# Fitting a nanobody to the helices of PleD

This site on the response regulator PleD asks a binder to cover exposed leucine and isoleucine side chains while accommodating the acidic residues beside them. Burying hydrocarbon is generally favorable, but stripping water from a carboxylate is costly unless a polar partner replaces it.

All structures and outcomes here are computed predictions, with nothing measured in the lab.

Target sequence: MPSRDDILHAKILVVDDSADNVELMLEILREAGYTDVSSTMLPEQVCPMHRQHCYDLILLDLQMPGLNGFQVMKGLKEIEQGGYLPVLALTAQPSFKIAALEAGARDFISKPFDLLEVHKRIHNMLEVRLL

Starting nanobody: QVQLQESGGGLVQAGGSLRLSCAASGSLSSLTLVGWYRQAPGKQRELVAVIVSRRTHYADSVKGRFTISRDNAKNTVYLQMDSLRPEDTAVYYCNAYDLRELLLDYWGQGTQVTVSS

Folding the sequences together gives this model.
């Protein structure tokens, strides 16, 4: 089992086209003790950033302009060579649950969401990822 | 160990104001996230406002009209609601937890806000 310190040092990327949503998630994670949290508001930057930095978890808002959330996951799947992606998908549309999992997301959360639930899912996904 | 109790709800005309209070039976100073959620009839509970450490965040639907604050000396969280609209009608819940812990959050019982047209 990874230690709490191993989990808190994991590399996390927050992806959302809303500055307010990014700021909220960064503040929650940093206050919870995560030390390596990055963000982008531009879906096209996610795959290059992941290729360069090898994130342990990507929080991906599927409600960005256009079809970029699922296109981003397709690109990440090519980088990860067919494994489950280190992606927690966020969506306001419950009908997207199956599509997100079929696209390779490890888990999803429907909006509106409970902030404690988001935090627990992040922890659990990192616990598994770092085994 | 912490119990939360909301107060200040009621009936108000559209355009009016209310101030909700959430009193804690234990210390709020260790709870790094405090916030308000609301649930309208037939809808899912949604985040209204939150304080994470010293920063505030608001749902788009209430920005510029609602203000969240906390007073650790009084163990109380406030939600000032101005320019109320009928769509703000809901049960409002206070919520808090320590972001450095994963065990448990705390919820109040809720207070009804009804905005008449």
């Amino acid at each position: 089992m990874p230690s709490r310190d191993d989990i808190l040092h994991a590399k996390i990327l927050v992806v959302d086209d809303s500055a307010d949503n990014v700021e909220l998630m960064l503040e929650i994670l940093r206050e919870a003790g995560y030390t390596d949290v990055s963000s982008t508001m531009l879906p096209e930057q996610v795959c290059p950033m992941h290729r360069q930095h090898c994130y342990d978890l990507i929080l991906l808002d599927l409600q960005m302009p256009g079809l970029n959330g699922f296109q981003v996951m397709k690109g990440l799947k090519e980088i990860e060579q067919g494994g489950y992606l280190p992606v927690l998908a966020l969506t306001a549309q419950p009908s997207f649950k199956i599509a997100a999992l079929e696209a390779g997301a490890r888990d999803f959360i429907s909006k509106p969401f409970d902030l404690l639930e988001v935090h627990k899912r992040i922890h659990n996904m990192l616990e598994v990822r770092l085994l | 160990q912490v119990q939360l109790q909301e107060s200040g709800g009621g009936l108000v005309q559209a355009g009016g104001s209310l101030r909700l209070s959430c009193a804690a039976s234990g210390s709020l100073s260790s709870l790094t996230l405090v916030g308000w959620y609301r649930q309208a009839p037939g809808k899912q509970r949604e985040l209204v406002a939150v304080i994470v450490s010293r920063r505030t965040h608001y749902a788009d639907s209430v920005k510029g009209r609602f203000t969240i604050s906390r007073d650790n000396a009084k163990n109380t969280v406030y939600l000032q609601m101005d320019s109320l609209r009928p769509e703000d009608t809901a049960v409002y819940y206070c919520n808090a937890y320590d972001l450095r812990e994963l065990l448990l959050d705390y919820w109040g019982q809720g207070t009804q806000v009804t905005v008449s047209s």

Residues are numbered sequentially along each chain, without an antibody numbering scheme. Each step makes substitutions in the current lead, initially the starting nanobody, and is compared with it.

## Step 1: L33W+L99S+L102R

L33W+L99S+L102R underperforms the starting design by a wide margin in silico. Binder Leu33 originally touches target Leu115, Leu99 lies against target Ile28, Glu31 and Ala32, and Leu102 meets target His119, Lys120 and His123. The variant has no reliable pose, so disrupted packing is only an inference.

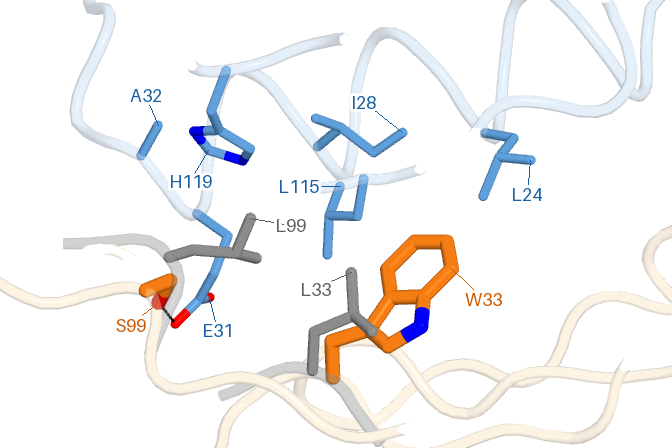
L99S and L33W near target Ile28, Ala32 and Leu115, with old side chains gray, new ones orange and target residues blue. The close-ups each come from a single predicted structure, whose polar contacts are dashed; the text follows the consensus of the predictions, so the two can differ.

## Step 2: T32H+L99F+L102S

The calculation strongly disfavors T32H+L99F+L102S. Rings replace binder Thr32 and Leu99, both beside target Glu31, while serine removes most of the hydrocarbon at position 102. Crowding is plausible, but the variant cannot be placed with confidence.

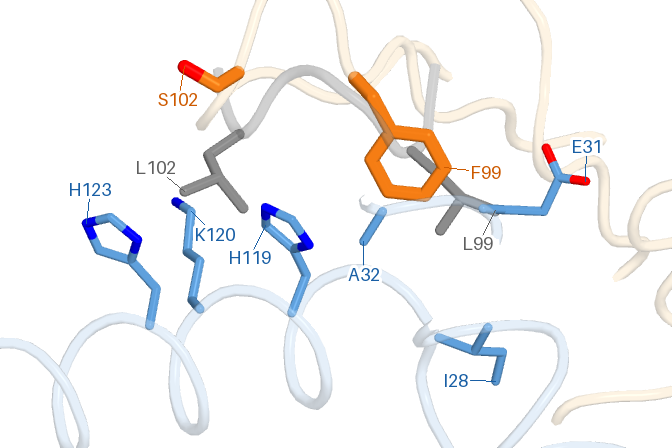
L99F and L102S beside target Ile28, Glu31, His119 and His123.

## Step 3: T32N+H57F+D105N

T32N+H57F+D105N outperforms the starting design in silico and becomes the current lead. Where Thr32 only rested against target Glu31, Asn32 hydrogen-bonds to its side chain and backbone. His57 touched target Asp20 and Leu24, whereas Phe57 covers Glu23, Leu24 and Glu27, whose aliphatic portions can suit a nonpolar ring.

Asn105 keeps the contact with target Leu116 while removing a negative charge near target Asp114. Binder Tyr97 and the Leu99 backbone also gain contacts with target His119. No single substitution can take the credit.

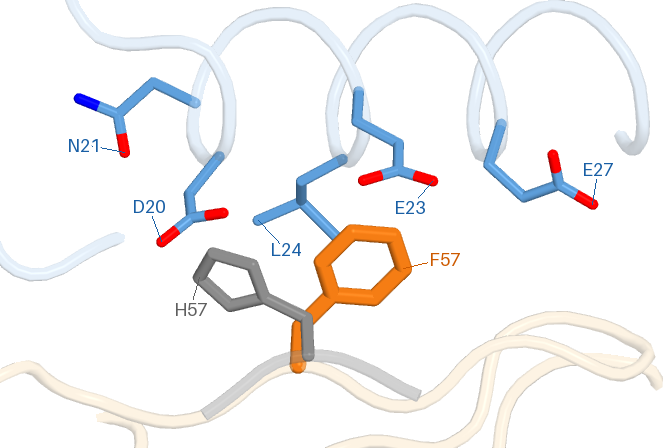
H57F among target Asp20, Glu23, Leu24 and Glu27.

## Step 4: N32F+S53R+L99W

N32F+S53R+L99W is heavily disfavored against the current lead. All three side chains grow around target Glu31, and phenylalanine cannot reproduce the hydrogen bonds of Asn32. The region may be overfilled, though no dependable structure confirms this.

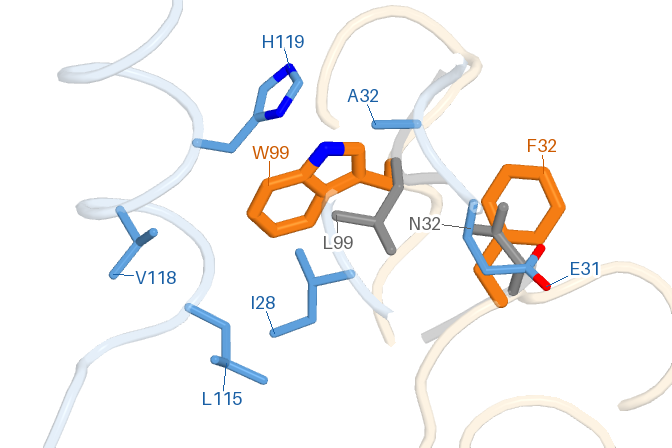
L99W and N32F near target Ile28, Glu31 and His119.

## Step 5: R55L+F57I+L102F

R55L+F57I+L102F underperforms in silico. Leu55 lies along the target helix but gives up the salt bridge from Arg55 to target Glu23. Ile57 reaches only target Leu24, Phe102 loses target Lys120, and binder Tyr37 no longer hydrogen-bonds to the target Leu115 backbone. The new packing at position 55 apparently fails to repay these losses.

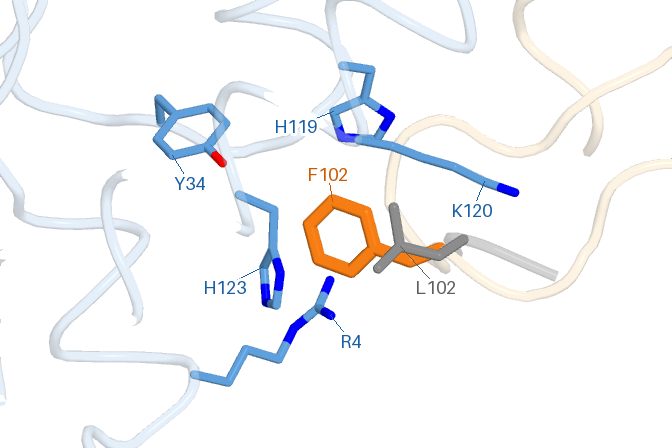
L102F beside target His119, Lys120 and His123.

## Step 6: N32H+L33K+Y97H

With N32H+L33K+Y97H, the design greatly underperforms the current lead, and its placement is uncertain. In the lead, Tyr97 rests on target Leu116 and hydrogen-bonds to target His119, which a shorter histidine may not manage. Lys33 also brings charge to a position facing target Leu115.

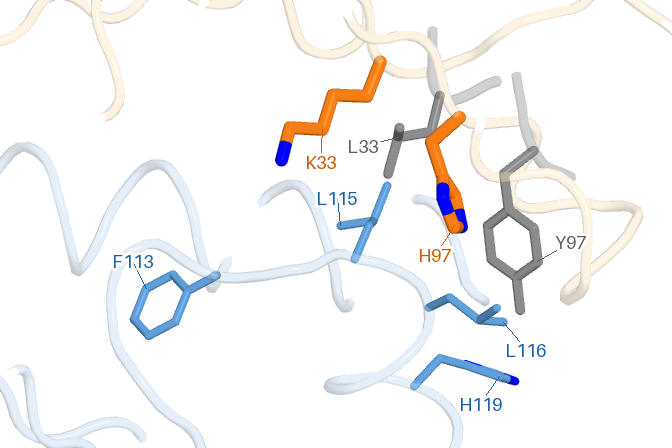
Y97H and L33K near target Leu115, Leu116 and His119.

## Step 7: L28I+E101N+L102P

L28I+E101N+L102P comes out about level with the current lead and is not kept. Binder position 28 has no stable target contact before or after, and Asn101 loses only a glancing one. Pro102 merely grazes target His119, and binder Asn105 leaves target Leu116. The fuller packing of Leu102 thus seems dispensable, at least in this combination.

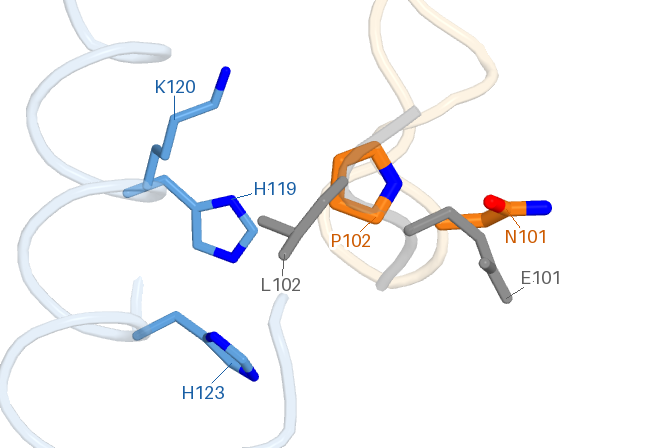
L102P and E101N beside target His119, Lys120 and His123.

## Step 8: V52R+F57M+Y97V

The calculation disfavors V52R+F57M+Y97V by a large margin. Binder Val52 sits against target Glu27, Ile28 and Glu31. Arginine complements the nearby charges but may be too long for that space, and two aromatic rings disappear with it. Without a trustworthy pose, the cause stays open.

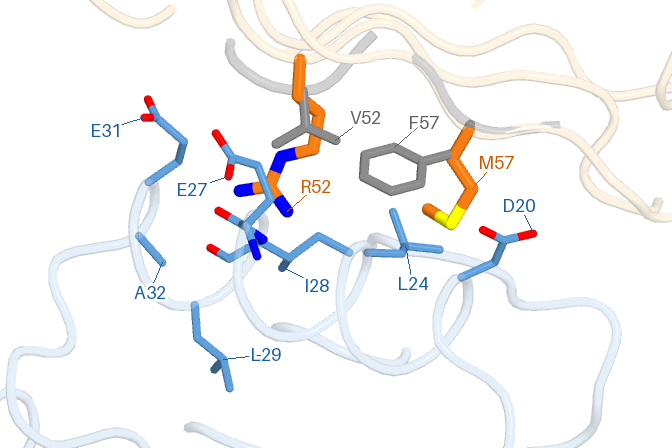
V52R and F57M laid onto the earlier design's pose, near target Leu24, Glu27 and Ile28.

## Step 9: R55H+L99I

R55H+L99I underperforms the current lead. His55 still touches target Glu27 but forms no salt bridge with Glu23. Ile99 loses target Ile28 and the backbone hydrogen bond to target His119, while binder Tyr97 and Arg100 lose hydrogen bonds to target His119 and Arg4, respectively. Branching closer to the backbone may shift the CDR3 loop.

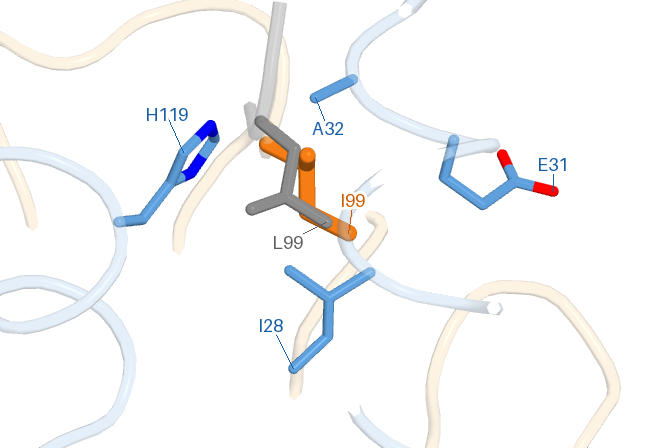
L99I among target Ile28, Glu31, Ala32 and His119.

## Step 10: N32S+S53R+N105Y

N32S+S53R+N105Y is strongly disfavored by the calculation. Arg53 gains a salt bridge to target Glu31, but Ser32 lacks the hydrogen bonds Asn32 made to that residue, and Tyr105 does not hold on to target Leu116. An added charge pair does not guarantee a better predicted interface.

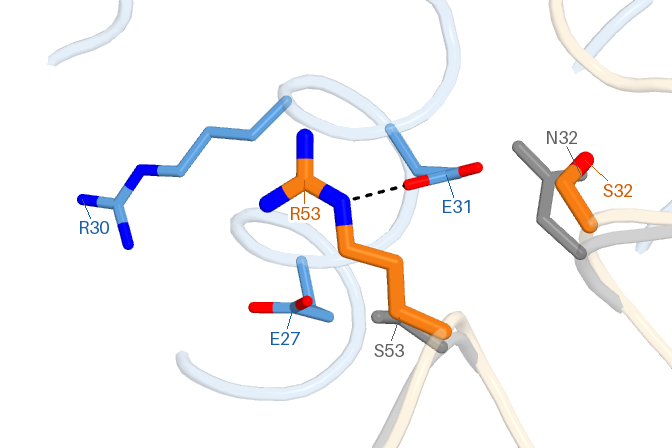
S53R and N32S near target Glu27, Arg30 and Glu31.

## Step 11: L33E+Y97V

In silico, L33E+Y97V underperforms. Glu33 hydrogen-bonds to target His119, which Val97 no longer reaches. Despite some new contacts nearby, binder Leu47 loses target Leu115, and Leu99 loses target Ile28 and its hydrogen bond to His119. Placing a carboxylate against target Ile28 and Leu115 probably carries a desolvation cost too.

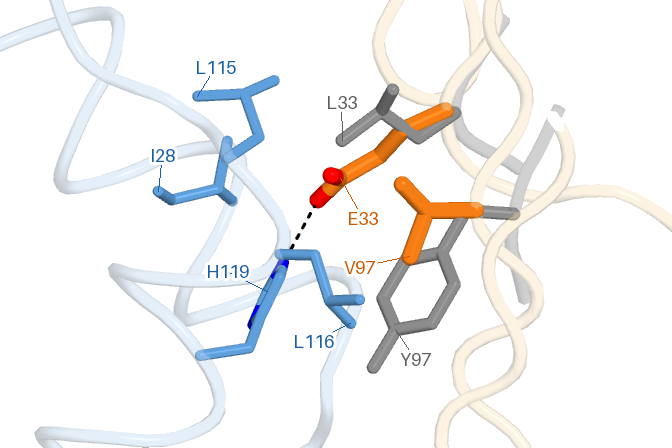
L33E and Y97V beside target Ile28, Leu115, Leu116 and His119.

## Step 12: V52H+F57N

V52H+F57N underperforms severely in silico. Polar side chains replace the nonpolar ones covering target Ile28 and Leu24. Losing that cover is a reasonable explanation, although the modelled complex is too uncertain to show it.

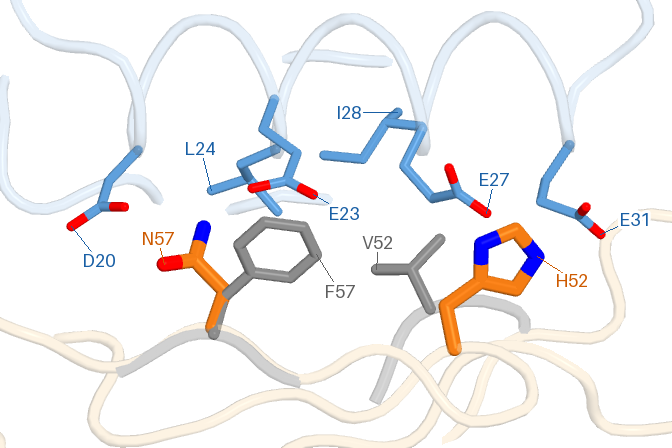
V52H and F57N laid onto the earlier design's pose, near target Leu24, Glu27 and Ile28.

## Step 13: F57M+L99V

The calculation disfavors F57M+L99V. Met57 retains target Leu24 but not Glu23 or Glu27. The shorter Val99 loses target Ile28 and His119, and binder Tyr97 also parts from His119. Both replacements are hydrophobic, which suggests that shape and reach matter as well.

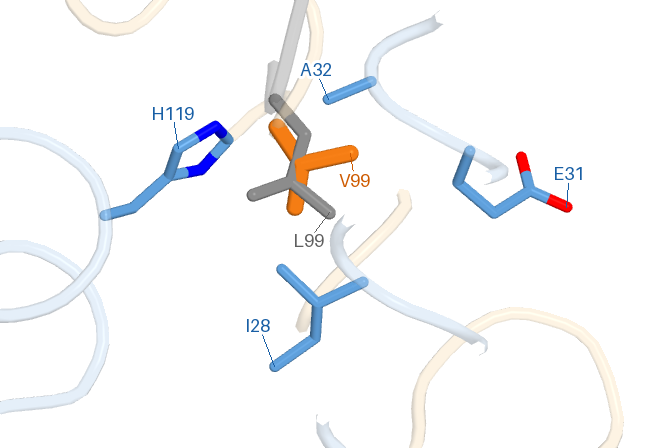
L99V among target Ile28, Glu31, Ala32 and His119.

## Step 14: F57M+L102I

F57M+L102I greatly underperforms the current lead. Met57 again touches only target Leu24, while Ile102 keeps the partners of Leu102. Binder Ser53 gains a hydrogen bond to target Glu27, but framework Tyr37 and Leu47 lose their contacts with target Leu115, as does Glu46 with target Pro112. The local contacts do not explain so large a drop; the framework losses may contribute.

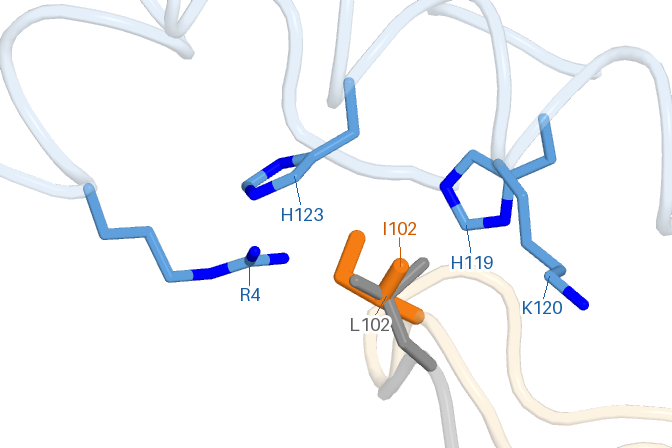
L102I beside target His119, Lys120 and His123.

## Step 15: L31M+S53G

L31M+S53G is favored by the calculation and becomes the current lead. Binder position 31 has no lasting target contact in either form. Gly53 only brushes target Glu27 and Glu31, and binder Asn32 now also nestles against Glu31. Glycine may let the loops settle closer, but an indirect effect of Met31 cannot be excluded.

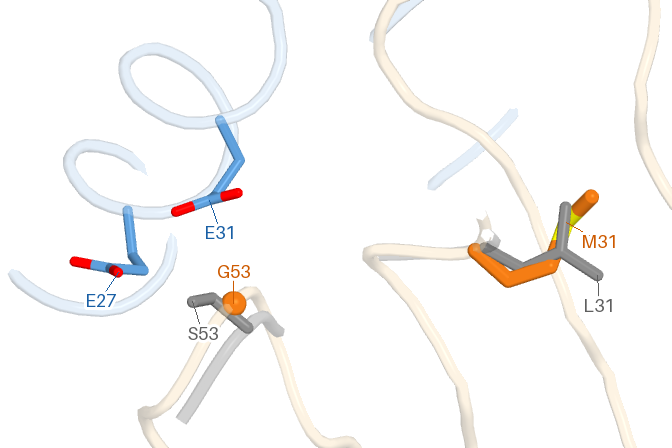
S53G and L31M with target Glu27 and Glu31.

## Step 16: V52K+R100E

V52K+R100E underperforms the new lead by a wide margin and yields no reliable pose. Lysine would put charge against target Ile28. The other substitution reverses the charge of Arg100, which touches target Ala32 and hydrogen-bonds through its backbone to target Arg4. Either could be responsible.

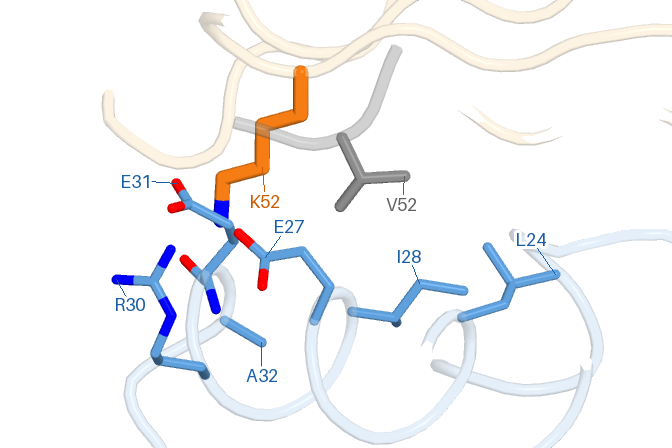
V52K laid onto the earlier design's pose, near target Glu27, Ile28 and Glu31.

## Step 17: V52Y+F57K

The calculation heavily disfavors V52Y+F57K. Tyrosine may be too bulky beside target Ile28, and lysine lacks the flat face that Phe57 lays over target Leu24. Both readings are tentative because the variant's position is unresolved.

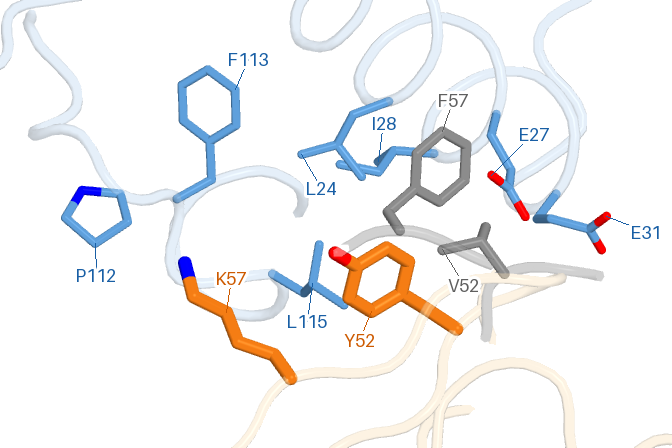
V52Y and F57K near target Leu24, Glu27, Ile28 and Leu115.

## The resulting design

The best design comes from step 15 and carries L31M+T32N+S53G+H57F+D105N. It far outperforms the starting nanobody in silico, and its interface is predicted with moderate confidence.

Final sequence: QVQLQESGGGLVQAGGSLRLSCAASGSLSSMNLVGWYRQAPGKQRELVAVIVGRRTFYADSVKGRFTISRDNAKNTVYLQMDSLRPEDTAVYYCNAYDLRELLLNYWGQGTQVTVSS

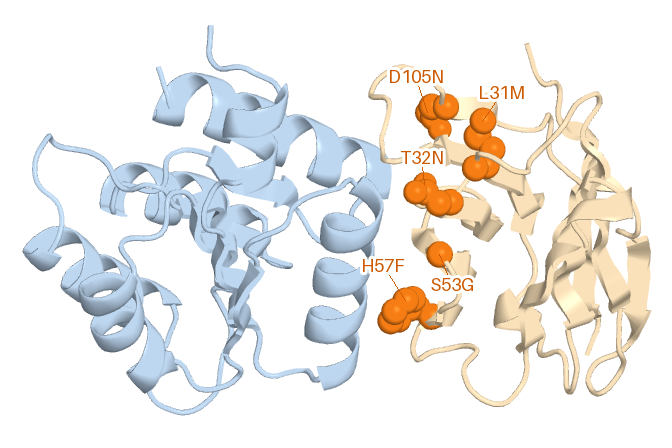
The whole final complex, with the target pale blue, the binder pale orange and side chains that differ from the start as orange spheres.

## What this target wants from a binder

The predictions favor a closely fitted nonpolar center: binder Phe57 over target Leu24, compact Val52 and Leu99 against target Ile28, and Leu33, Leu47 and Val50 around target Leu115. Around it they favor specific polar partners, with Asn32 at target Glu31, Arg55 at target Glu23 and Glu27, and Tyr97 at target His119. Neutral Asn105 near target Asp114 and small Gly53 also belong to the favored combinations, while the needs of position 102 are less clear.

The calculations argue against large or polar residues at binder position 52, arginine at 53, charge at 33, loss of the ring at 57, and even conservative replacements of Leu99. Because substitutions always come in groups here, each of these preferences is an inference. Although the site is acidic, every variant that introduces lysine or arginine is disfavored, so preserving the nonpolar fit appears to matter more than adding positive charge.